A nanobody against a Klebsiella GGDEF domain-containing protein

An aspartate on an exposed helix is the landmark of this site on a GGDEF domain-containing protein from Klebsiella pneumoniae. Around it, a mostly helical surface mixes acidic, amide and hydrophobic side chains. All structures here are models, and the effects on binding are computed estimates that no experiment has tested.

The target sequence is: LMTDESLRKAKKKKNTFCVLIIDLDNFKPINDNFGHSEGNEVLCNFADMLEDLSSSKSVVARLGGDEFGVLLPESTYKEAEEFLHKLRAGITSYNLNSQKKYNIDFSAGIIEYDEKIHTECSAIMQDADERMYEIKKGKR

The starting nanobody is: DVQLQASGGGSVQAGGSLRLSCVASQNITIMYAIGWYRQVPGSQRERVALILAPYEIYAGSVEGRFTISRDNAKNSIYLQMNNLKPEDSAVYYCRAHLVRTYWGQGTQVTVSS

Backbone model:
Amino acid sequence: LMTDESLRKAKKKKNTFCVLIIDLDNFKPINDNFGHSEGNEVLCNFADMLEDLSSSKSVVARLGGDEFGVLLPESTYKEAEEFLHKLRAGITSYNLNSQKKYNIDFSAGIIEYDEKIHTECSAIMQDADERMYEIKKGKR
Amino acid sequence: DVQLQASGGGSVQAGGSLRLSCVASQNITIMYAIGWYRQVPGSQRERVALILAPYEIYAGSVEGRFTISRDNAKNSIYLQMNNLKPEDSAVYYCRAHLVRTYWGQGTQVTVSS
């Protein structure tokens, strides 16, 4: 889990870091149309994609059903954007070549640590929850 | 099913070079990601270099010294390792990821000081 311990370690280094909050688009229809076993494969595959882009210092965590978090220690907002661009490229390639009857896609929010705002780990997670809510709301 | 055959390991003095090769049994252009990992005994495998077209991603410890490349016609990828250091000693594995992950057999690289 990307928990209080992981965030506390990143905060202690007193360098900027980013948290990515990522949600798979239209995941429920994959479960509904192709079954939960297929859905689980999608979740595992997506987690592997996140790990492929991550360094040994990064933390990838599943936050809920189709939600993921990525802690990018010692990273700027621009570096977090680059991570997402690479993830987007990987998803495009996967969709083109998987031969599945569905495509996977994602929506993401970036939180850059700001010690003046994120005074506790819970504040970071609250910010993450709010951004995920806005991401899902904006997809209407 | 994808089979991966890695080769090119060996022993070399620090500062030397080696070139690893990996041949895939299927078309590598359809892989989401293909590249090289390494492992020392008692540690987890770590990513060394990865092609996620059009991107090439390197571990920080090898950037500038290692170069990944591919030959699509031969279904092969390569890792050119220059200015080798003792800490580069490891078993090197090629890995391909399409819908699932496939690993090759490892090839040992040993760098003596």

Numbering runs sequentially along each chain, not by an antibody scheme. The aspartate, target Asp52, forms a salt bridge with binder Arg95 and a hydrogen bond with binder Tyr37, while binder Arg47 bonds to its backbone. Each trial changes the running best, initially this nanobody, and is compared with it.

Trial 1 is Leu52→Phe in the binder's CDR2, where the leucine lies against target Leu53 and Gly90. Predicted affinity increases, and the change is kept. The ring retains both contacts and adds target Asp52, although binder Tyr32 loses touch with target Gly90. Broader coverage of the surface may be what helps, at least in this version of the loop.

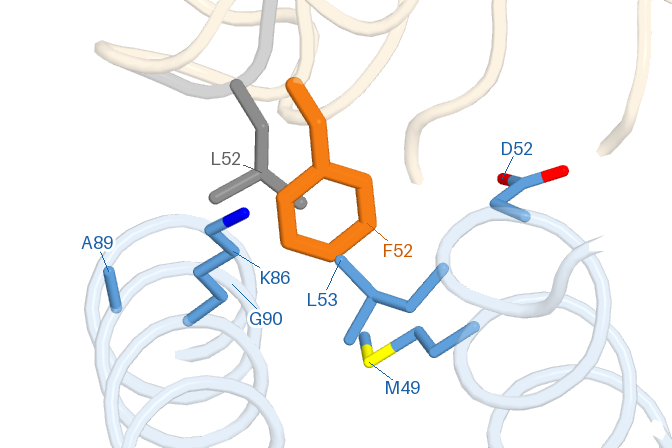
Leu52→Phe, with the old side chain in gray, the new one in orange and target residues, including Asp52, Leu53 and Gly90, in blue. In every panel, a dashed line is a polar contact in that particular model; only those that persist from model to model count as bonds in the text.

Trial 2, Leu98→Val, alters a CDR3 residue that rests on target Asn97. Predicted affinity decreases. Valine only grazes target Tyr94, and a hydrogen bond between binder Tyr55 and target His85 also disappears. The shorter side chain probably cannot reach the surface that leucine covers.

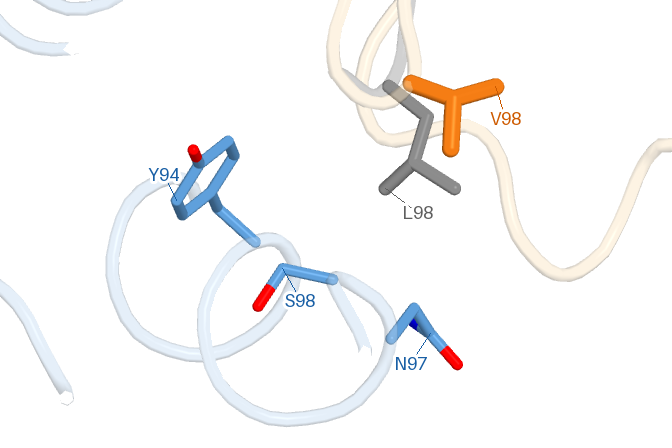
Leu98→Val beside target Tyr94, Asn97 and Ser98.

Trial 3 makes Leu98→Ile at the same contact with target Asn97. Here predicted affinity decreases sharply, so leucine stays. Like valine, isoleucine gives up that contact and merely brushes target Tyr94. Both branch next to the backbone, which suggests that shape matters more than volume, though the contacts do not explain why isoleucine fares worse.

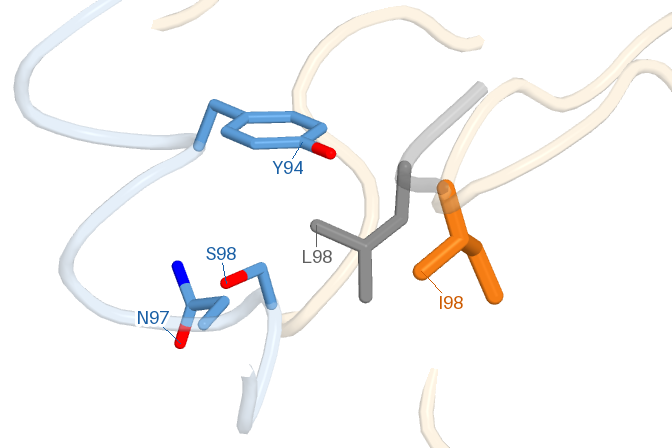
Leu98→Ile beside target Tyr94, Asn97 and Ser98.

In trial 4, Phe52→Tyr adds a hydroxyl to the ring covering target Asp52, Leu53 and Gly90. Predicted affinity is essentially unchanged, and phenylalanine remains. Tyrosine covers the same residues, and binder Tyr32 gains a hydrogen bond to target Asp52. However, binder Arg47, Tyr55 and Ile57 lose their respective contacts with the target's Ser54 backbone, His85 and Leu53, so gains and losses may cancel.

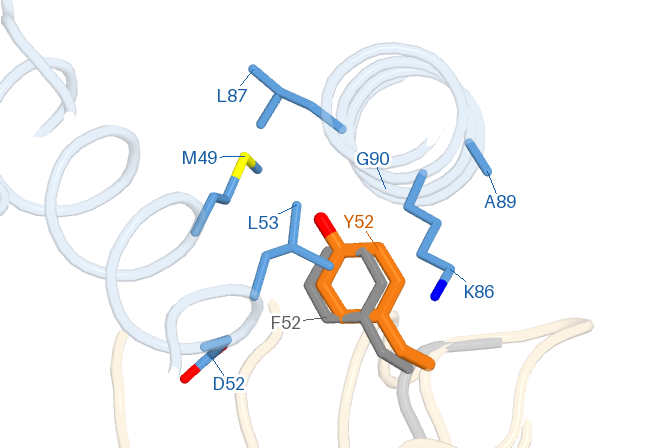
Phe52→Tyr among target residues including Met49, Asp52, Leu53 and Gly90.

Trial 5 is Pro54→Gly in CDR2, where the proline makes only glancing contact with target Ala89. Predicted affinity increases greatly, giving a new running best. Glycine has no stable contact of its own, but binder Phe52 now reaches target Met49, binder Ala53 settles on target Ala89, and binder Leu98 meets target Tyr94. Removing proline's backbone constraint probably lets the loop, and with it the nanobody, seat more closely.

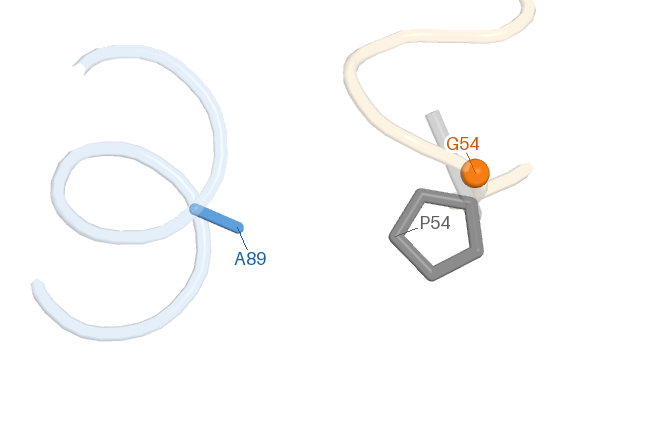
Pro54→Gly near target Ala89.

Trial 6, Leu50→Gly, removes a CDR2 side chain that leans on target Asp52. There is a large decrease in predicted affinity, and the change is dropped. The variant cannot be placed reliably on the target, so its contacts are unknown. The leucine plausibly supplies bulk that supports the polar network around the aspartate.

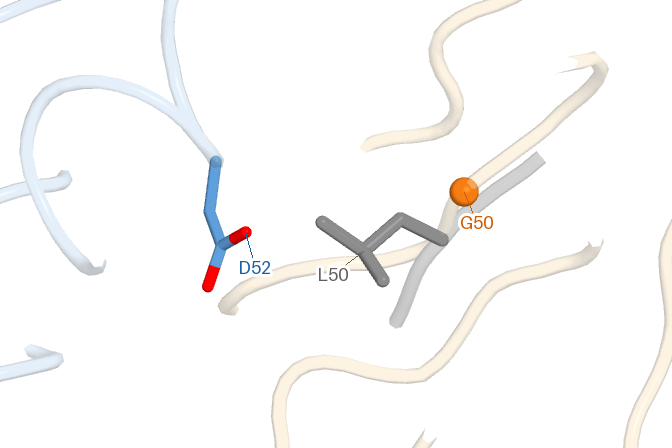
Leu50→Gly near target Asp52.

Trial 7 moves to CDR1 with Ile30→Trp, at a residue touching target Asn97. Predicted affinity holds level, and isoleucine stays. Tryptophan lies against the same asparagine and hydrogen-bonds to it through its own backbone, while binder His97 loses contact with target Asp48. The larger ring finds no new partner, which may be why it adds nothing.

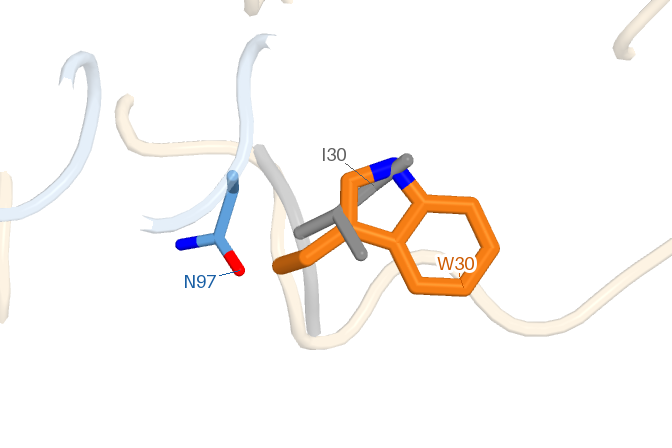
Ile30→Trp beside target Asn97.

Trial 8 is Leu50→Tyr, replacing the leucine against target Asp52. With predicted affinity about the same, the running best stands. Tyrosine preserves that contact, and binder Tyr32 gains a hydrogen bond to the aspartate. Taken with the glycine result, this suggests the position needs a substantial side chain but accepts different shapes.

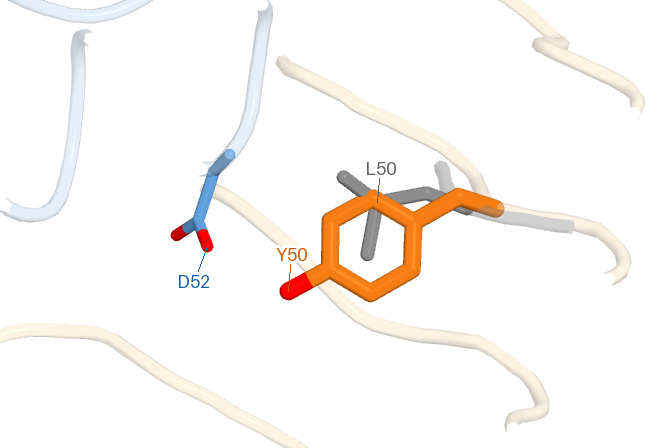
Leu50→Tyr beside target Asp52.

Trial 9, Phe52→Leu, restores the original residue where the ring now spans target Met49, Asp52, Leu53 and Gly90. Predicted affinity hardly moves, and phenylalanine is retained. Leucine keeps only the contact with target Leu53, so contacts alone do not account for the tie. The ring's earlier advantage may matter less once binder Gly54 has loosened the loop.

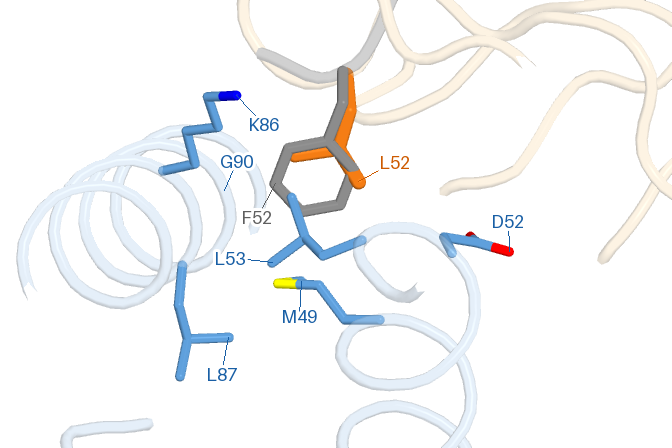
Phe52→Leu among target residues including Met49, Asp52, Leu53 and Gly90.

In trial 10, Ala53→Gly takes away the CDR2 methyl group resting on target Ala89. No clear change in predicted affinity follows, and alanine stays. Glycine skims target Ala89 and Gly90, while binder Phe52 picks up target Lys86, perhaps making up for the missing methyl.

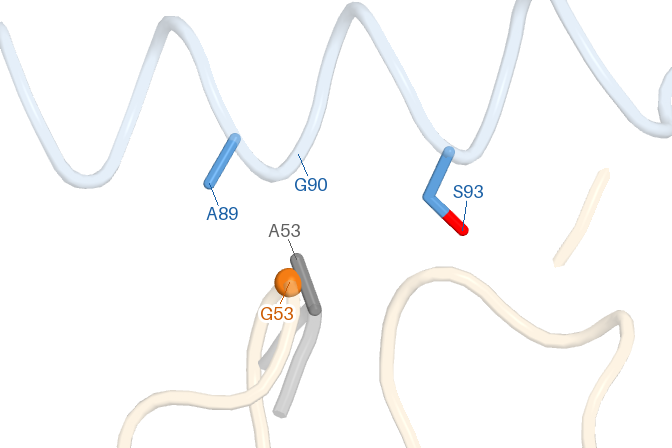
Ala53→Gly near target Ala89, Gly90 and Ser93.

Trial 11 is Ile30→Phe, at the CDR1 contact with target Asn97. Predicted affinity decreases, and the change is discarded. Phenylalanine shows the same packing and backbone hydrogen bond to the asparagine as tryptophan does. Since that larger ring is tolerated, neither size nor the contacts explain the loss.

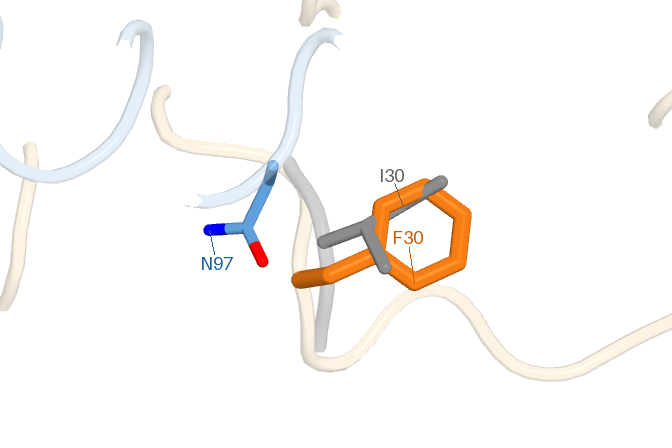
Ile30→Phe beside target Asn97.

Trial 12, Met31→Leu, changes the neighboring CDR1 residue, which has only a faint contact with target Ser93. Predicted affinity decreases steeply, so methionine remains. Modeling gives no dependable binding arrangement for the variant. So light a contact cannot readily explain this, but the flexible, unbranched methionine may help shape the loop itself.

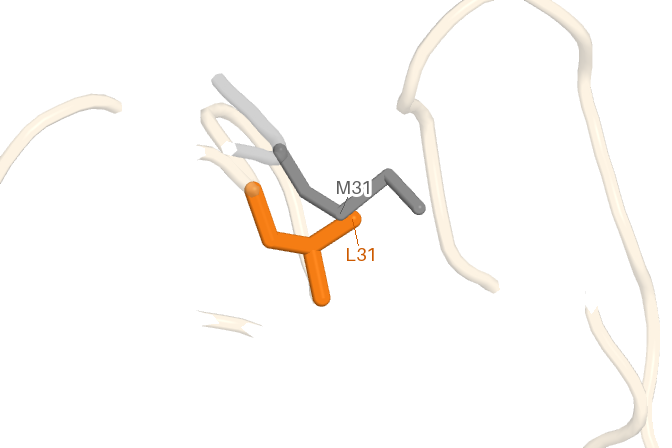
Met31→Leu, with the variant laid onto the earlier design's pose and no target residue close enough to draw.

Trial 13 makes His97→Lys in CDR3, where the histidine sits against target Asp48. The result is an increase in predicted affinity, and lysine joins the running best. It still lies along that aspartate, but now forms a salt bridge with it and a hydrogen bond to target Asn45. A long, reliably positive side chain likely suits this acidic patch better than a mostly neutral histidine.

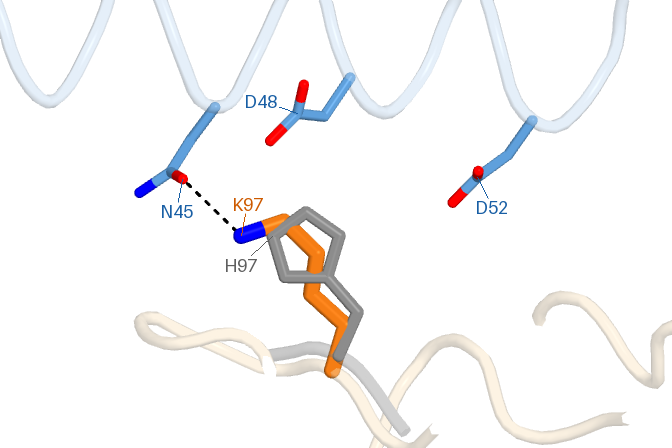
His97→Lys with target Asn45, Asp48 and Asp52.

Trial 14 is Ile57→Met, at a CDR2 residue in contact with target Leu53. Predicted affinity decreases by a wide margin, and isoleucine is kept. The nanobody shifts on the target, with methionine lying against target Leu63 and Gly64, and the backbone of binder Val99 loses its hydrogen bond to target Asn45. The compact, branched isoleucine may help hold the original alignment.

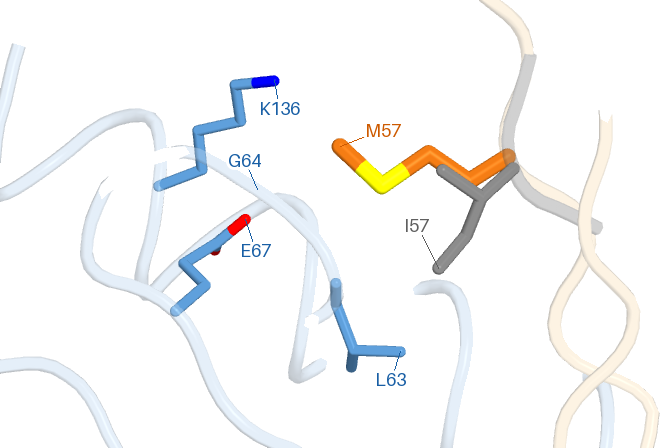
Ile57→Met, with the old binder laid onto the new pose, near target Leu63, Gly64, Glu67 and Lys136.

In trial 15, Thr101→Asn alters a CDR3 residue with no consistent partner on the target. Predicted affinity stays about where it was, and the change is not adopted. Asparagine just reaches target Asp48, probably too lightly to matter.

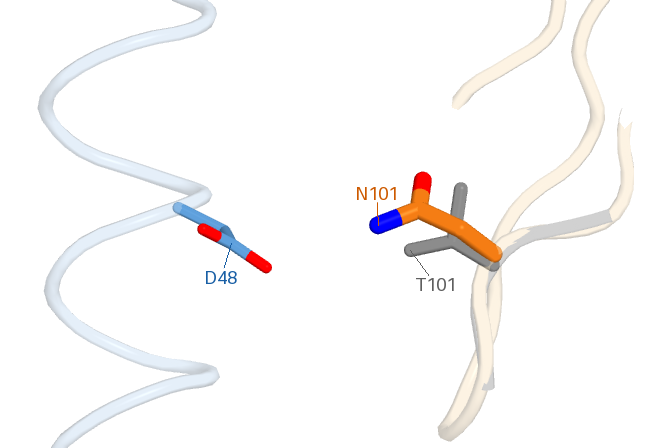
Thr101→Asn near target Asp48.

Trial 16, Lys97→Arg, replaces the lysine that engages target Asn45 and Asp48. Predicted affinity is much the same, so lysine stays. Arginine reproduces the hydrogen bond, packing and salt bridge, although the backbone bond from binder Val99 to target Asn45 is lost. Positive charge on a long side chain appears to be the useful shared feature.

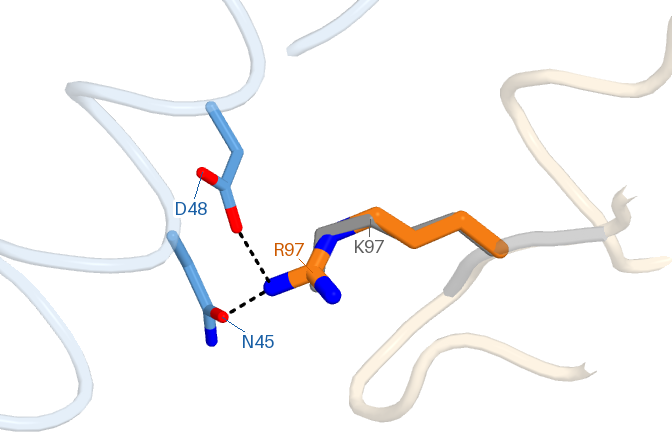
Lys97→Arg with target Asn45 and Asp48.

The best design overall is the one from trial 13, carrying Leu52→Phe/Pro54→Gly/His97→Lys. Its predicted affinity is far higher than the starting nanobody's, and its interface is modeled with confidence.

Its sequence is: DVQLQASGGGSVQAGGSLRLSCVASQNITIMYAIGWYRQVPGSQRERVALIFAGYEIYAGSVEGRFTISRDNAKNSIYLQMNNLKPEDSAVYYCRAKLVRTYWGQGTQVTVSS

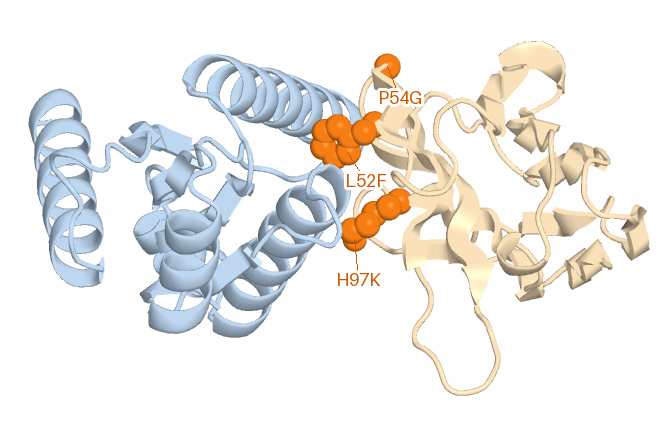
The whole final complex, with the target in pale blue, the binder in pale orange and the side chains that differ from the start as orange spheres.

The predictions favor a binder that meets the target's acidic helix with positive charge and hydrogen bond donors. Binder Tyr37, Arg47 and Arg95 surround target Asp52, although no trial tests them individually. At binder position 97, lysine or arginine pairs with target Asp48 and reaches Asn45.

Beside this polar center, the models favor hydrophobic side chains of particular shapes. On the binder, that means leucine or tyrosine at 50, isoleucine at 57 against target Leu53, and leucine at 98 against target Tyr94, Asn97 and Ser98. Binder position 30 takes isoleucine or tryptophan against target Asn97. Glycine is strongly preferred to proline at binder position 54, and with it in place either phenylalanine or leucine serves at 52. The binder changes to avoid are glycine at 50, valine or isoleucine at 98, methionine at 57, leucine at 31 and phenylalanine at 30. Several of these look conservative, yet each lowers predicted affinity.